# Redesigning an antibody against a glutamate synthase domain

The target was a glutamate synthase central-N domain-containing protein from Rhabditida, possibly just one domain of it. The binder was an antibody Fv, approaching a largely helical site bordered by strand and loop residues. All structures and binding outcomes here came from computation, and none was measured.

Target sequence: MMLSYLQVLKRTTYKGWRTKVIDIVYPTQHDSKGLVPALDRICSEACAAALDGYQVIVLSDRRVCRQLVAISPLLALGAVHQCLLKQQLRMKVAFSMIIYG

Starting antibody: VH: DVQLQESGPSLVKPSQTLSLTCSVTGDSMTSGFDSWIRKFPGNRLEYMGYVLSSGYTVYNPSLKSRISITRDTSKNQYYLDLNSVTTEDTATYYCANYPNKYWGQGTLVTVSA VL: DIVLTQSPATLSVTPGNSVSLSCRASQSSSSTIHWYQQKSHESPRLLIKATSQLLSGIPSRFSGSGSGTDFTLSINSVETEDFGMYFCQQRDRFPYTFGGGTKLEIK

Numbering runs sequentially along each chain rather than following an antibody scheme. At the start, the heavy chain touched target D40, S44 and A48, while the light chain met target L51 through Y54. A script chose the changes, each time working from the best design so far.

## Light-chain S30H

Light-chain S30, in CDR-L1, only grazed target T19 and Y54. The mutant's affinity was estimated to be higher than the starting design's, and it was kept.

Histidine packed against target T13 and T19, probably helped by its longer reach. Light-chain H34 also traded packing on target D52 for a hydrogen bond to target Y54.

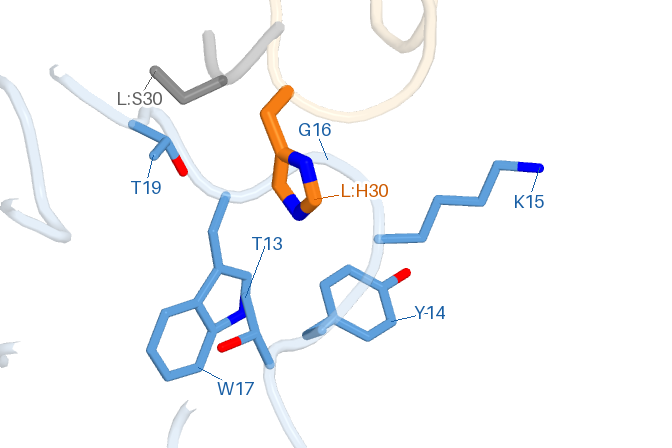
Light-chain S30H near target T13 and T19, with the old side chain gray, the new one orange and target residues blue. Here and below, any dashes link polar atoms that lie close in one sampled model; the text counts only contacts that most of the models share.

## Heavy-chain Y56K

Heavy-chain Y56, in CDR-H2, lay against target P37, A38 and R41. On this prediction, lysine would weaken binding, so tyrosine stayed.

Lysine formed a salt bridge with target D40, but the pose shifted and the ring's contacts vanished. An exposed charge pair apparently could not replace broad aromatic packing.

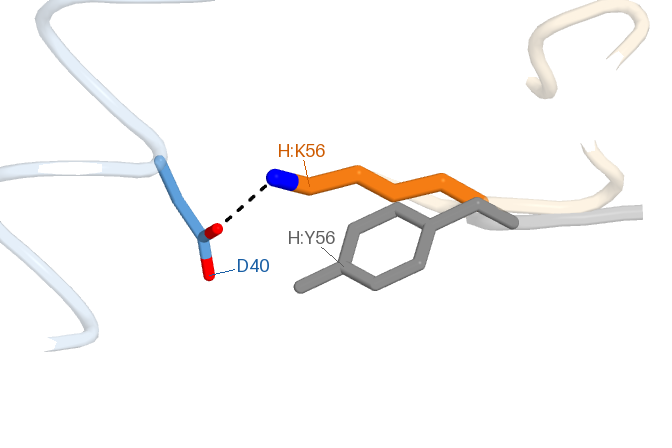
Heavy-chain Y56K beside target D40.

## Heavy-chain L52P/Y98R, light-chain R93T/P95V

Heavy-chain L52 touched target R41 and S44, and heavy-chain Y98 touched target A48 and hydrogen-bonded to K20. Light-chain R93 paired with target D23, while light-chain P95 brushed target R63. The modelled interface was far worse than that of the best design so far.

No reliable pose emerged. Adding one proline and removing another may have reshaped the loops, but no change was isolated.

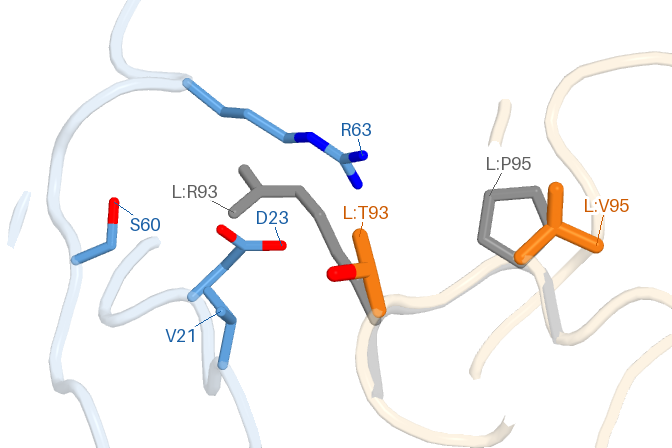
Light-chain R93T/P95V near target V21, D23 and R63.

## Light-chain H34N

Light-chain H34 packed against target Y54 and hydrogen-bonded to it. This mutant was dropped, with far weaker predicted binding.

The model could not place it confidently. Asparagine can also hydrogen-bond, so histidine's ring and reach probably mattered.

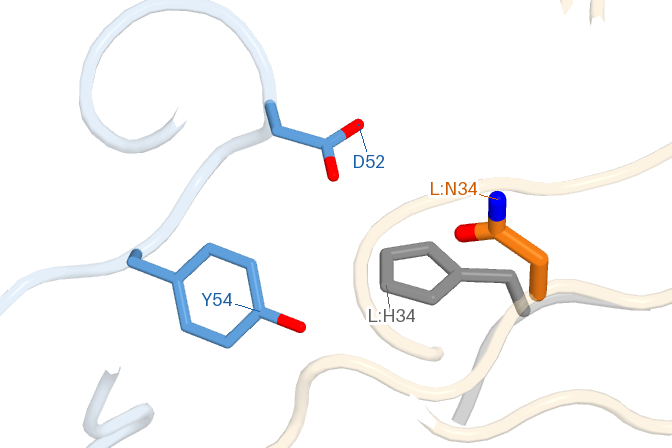
Light-chain H34N beside target D52 and Y54.

## Heavy-chain S54Q/P99D, light-chain S29N/R93N

Heavy-chain S54 hydrogen-bonded to target D40, and light-chain R93 paired with target D23. Heavy-chain P99 and light-chain S29 skimmed target D52 and K15, respectively. Estimated affinity fell far below that of the best design so far.

The pose was uncertain. A new acid near target D52 and the removal of a salt bridge were both plausible causes.

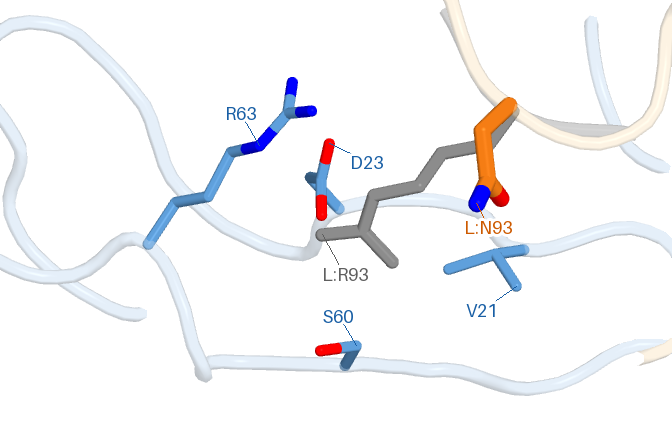
Light-chain R93N near target V21, D23 and R63.

## Heavy-chain S54N/Y56R, light-chain A50N/F94R

Heavy-chain S54 and Y56 covered the target's P37–R41 stretch. Light-chain A50 sat against target G53, and the backbone of light-chain F94 hydrogen-bonded to target R63. These changes were predicted to weaken binding greatly.

No dependable pose was found. The new arginines may have been repelled by target R41 and R63.

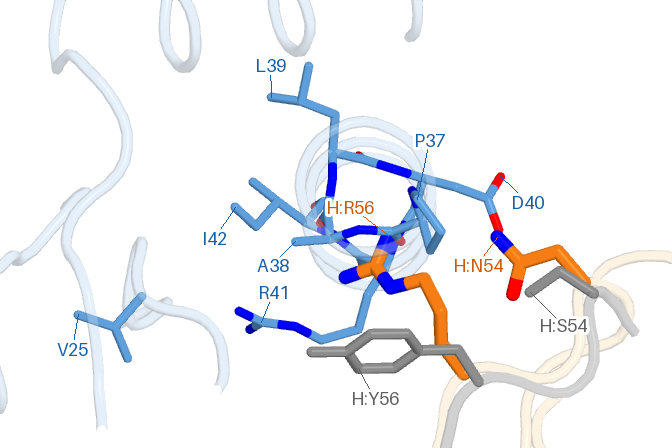
Heavy-chain S54N/Y56R near target P37, D40 and R41.

## Heavy-chain Y56I, light-chain S29E/H30Y/A50E

Heavy-chain Y56 rested on target P37, A38 and R41. Light-chain S29 grazed target K15, light-chain H30 met target T13 and T19, and light-chain A50 met target G53. The computed interface was much worse than that of the best design so far.

Without a trustworthy pose, the cause stayed open, though glutamate may have crowded target G53.

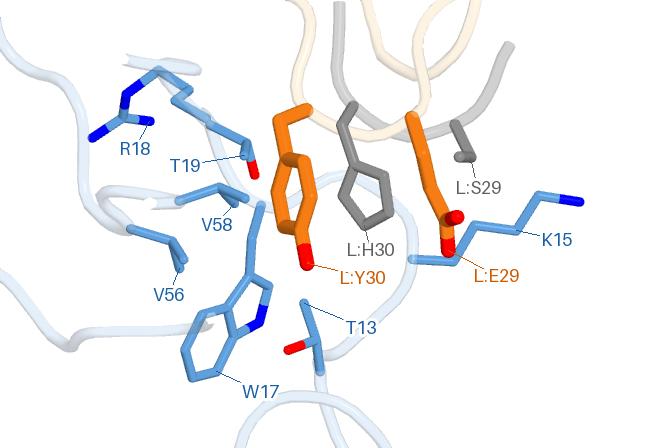
Light-chain S29E/H30Y near target T13, K15 and T19.

## Heavy-chain Y56I/V58Y, light-chain R91K/D92A

Heavy-chain Y56 and V58 both touched target R41. Light-chain R91 formed a salt bridge with target D52, and light-chain D92 hydrogen-bonded to target V21 and Y54. The mutant was discarded, as it was expected to bind far worse.

It had no convincing pose. Alanine could not supply the side-chain bond to target Y54, one of several possible costs.

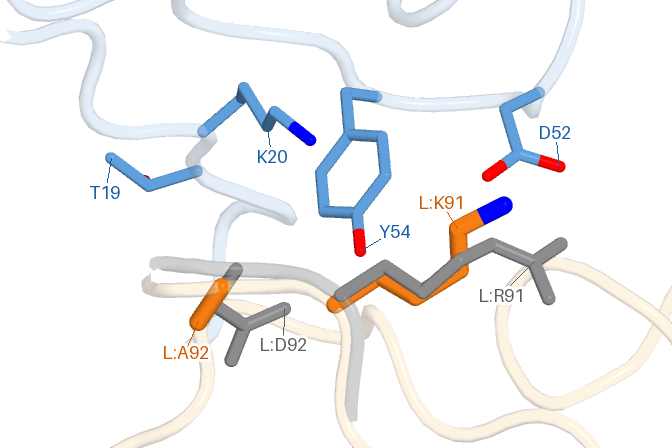
Light-chain R91K/D92A near target K20, D52 and Y54.

## Light-chain R93G

Light-chain R93 packed against target V21 and paired with D23, despite the like charge of target R63 nearby. Affinity was estimated to be lower than for the best design so far.

Glycine made no steady contact, and neighboring light-chain D92 lost its backbone bond to target V21. Arginine had probably helped hold CDR-L3 in that pose.

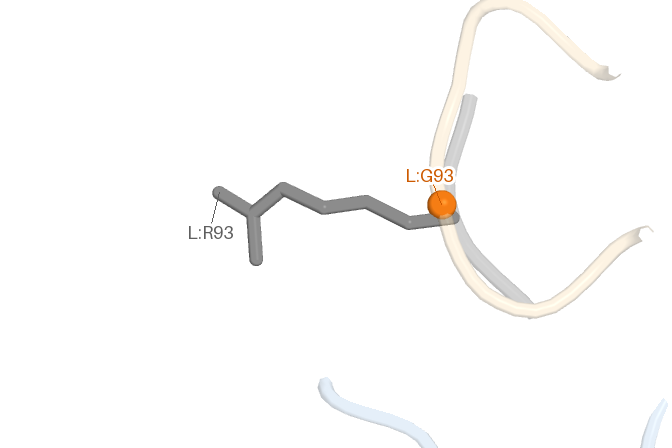
Light-chain R93G, with no target residue close enough to draw.

## Heavy-chain Y50W/Y98V, light-chain S29D/D92N

Heavy-chain Y50 and Y98 hydrogen-bonded to target E45 and K20, respectively. Light-chain S29 brushed target K15, and light-chain D92 bonded to target V21 and Y54. On this prediction, binding would become much weaker.

The model found no firm placement. Losing both tyrosine hydroxyls may have contributed.

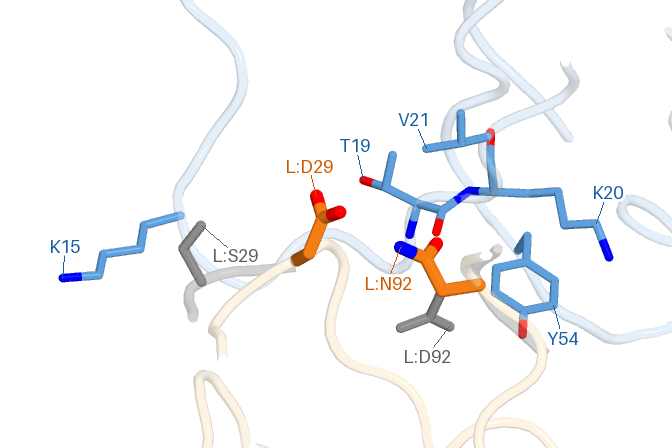
Light-chain S29D/D92N near target K15, V21 and Y54.

## Heavy-chain L52F, light-chain T32V

Heavy-chain L52 packed against target R41 and S44, and light-chain T32 against target R18 and Y54. The modelled interface improved on the best design so far, and both changes were carried forward.

Valine kept threonine's partners, while phenylalanine met target C43, S44 and C47. The pose shifted, bringing heavy-chain F33 onto target C47 and L51 and moving heavy-chain Y50's hydrogen bond from target E45 to S44. More hydrophobic packing plausibly helped, although neither change was tested alone.

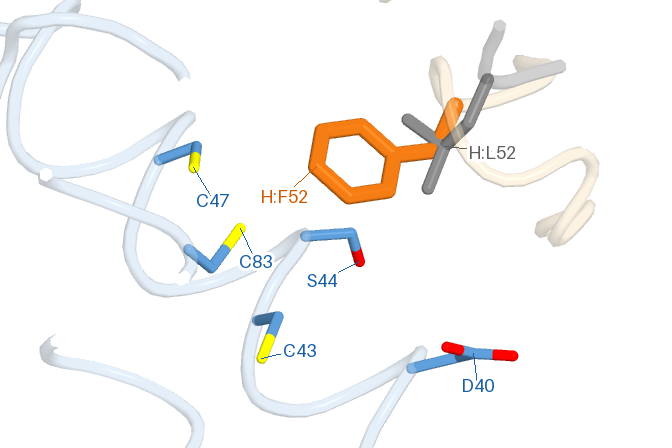
Heavy-chain L52F against target C43, S44 and C47.

## Heavy-chain Y98H

Heavy-chain Y98, in CDR-H3, now leaned on target L51. The mutant showed no real gain or loss in predicted binding and was not kept.

The smaller histidine only grazed target L51, suggesting that tyrosine's packing had added little.

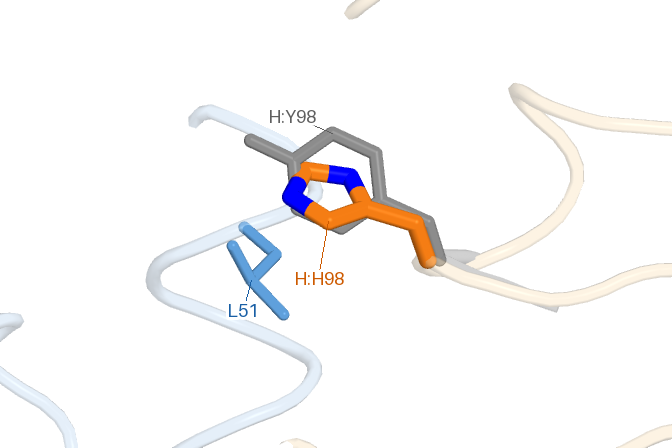
Heavy-chain Y98H beside target L51.

## Light-chain S31G

Light-chain S31 made glancing contact with target R18. Estimated affinity was close to that of the best design so far, so serine stayed.

Glycine made similarly faint contact, so the hydroxyl was probably dispensable.

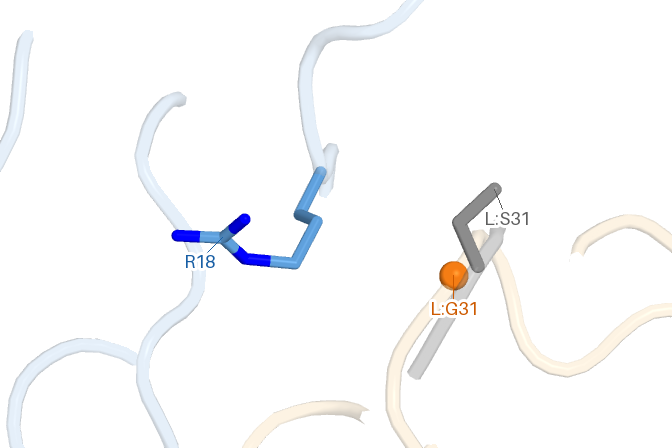
Light-chain S31G beside target R18.

## Heavy-chain T30G/S54N/Y98H, light-chain R91N

Heavy-chain T30 had no steady contact, heavy-chain S54 now barely reached target D40, and heavy-chain Y98 touched target L51. Light-chain R91 formed a salt bridge with target D52. Together, the changes were predicted to strengthen binding, and all four were kept.

Heavy-chain G30 still made no steady contact, but heavy-chain N54 hydrogen-bonded to the backbone of target D40. Heavy-chain H98 and light-chain N91 both hydrogen-bonded to target D52. Since Y98H alone had been neutral, replacing the bulky arginine may have given histidine room, though no mutant isolated this.

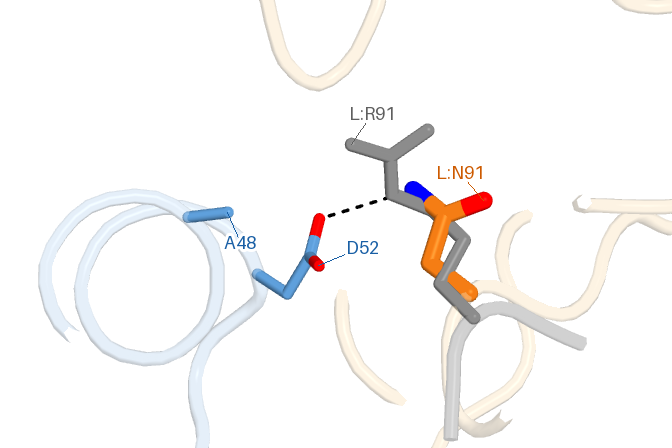
Light-chain R91N near target A48 and D52.

## Heavy-chain Y56F

Heavy-chain Y56 now lay against target D40 and R41. The computed interface was about equal to that of the best design so far, and tyrosine was retained.

Phenylalanine kept both contacts, suggesting that the ring mattered more than the hydroxyl.

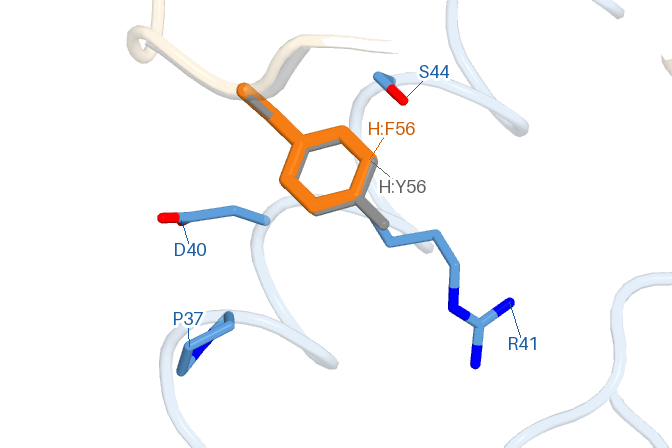
Heavy-chain Y56F near target D40 and R41.

## Heavy-chain F52A, light-chain N91D

Heavy-chain F52 packed against target S44, C47, C83 and Q87, and light-chain N91 hydrogen-bonded to target D52. The mutant was dropped, with far weaker binding predicted.

No credible pose remained. Removing the ring and placing an acid beside target D52 could each have been responsible.

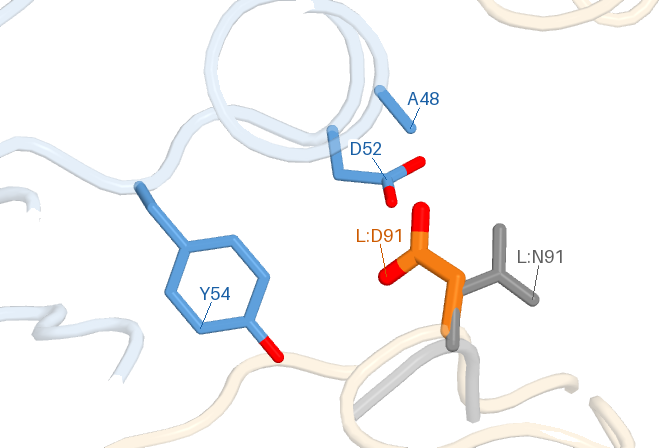
Light-chain N91D near target A48, D52 and Y54.

## The resulting design

The best design overall carried heavy-chain T30G/L52F/S54N/Y98H and light-chain S30H/T32V/R91N. It had a confidently modelled interface and was predicted to bind far better than the start.

Final antibody: VH: DVQLQESGPSLVKPSQTLSLTCSVTGDSMGSGFDSWIRKFPGNRLEYMGYVFSNGYTVYNPSLKSRISITRDTSKNQYYLDLNSVTTEDTATYYCANHPNKYWGQGTLVTVSA VL: DIVLTQSPATLSVTPGNSVSLSCRASQSSHSVIHWYQQKSHESPRLLIKATSQLLSGIPSRFSGSGSGTDFTLSINSVETEDFGMYFCQQNDRFPYTFGGGTKLEIK

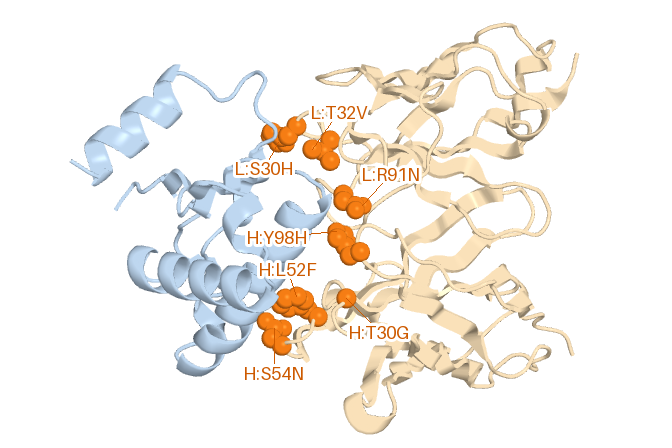
The whole final complex, with the target pale blue, the antibody pale orange and changed side chains as orange spheres.

## What this target wants from a binder

The predictions favored aromatic side chains against the helical surface: heavy-chain F33 over target C47, A48 and L51, heavy-chain F52 toward target C47 and C83, and tyrosine or phenylalanine at heavy-chain 56 beside target D40 and R41. Heavy-chain Y50, S53 and N54 added hydrogen bonds to target S44, Q87 and D40, respectively.

Around target D52, they favored hydrogen-bond donors at heavy-chain H98 and light-chain H34 and N91, with no salt bridge required at light-chain 91. Light-chain V32 and D92 held target Y54, and light-chain K49 bonded to the backbone of target L51. Histidine at light-chain 30 helped early, although its contacts did not persist in the final interface.

The predictions argued against lysine at heavy-chain 56, asparagine at light-chain 34 and glycine at light-chain 93. Shrinking heavy-chain F52 and adding acids near target D52 also looked risky, though these were tested only alongside other changes.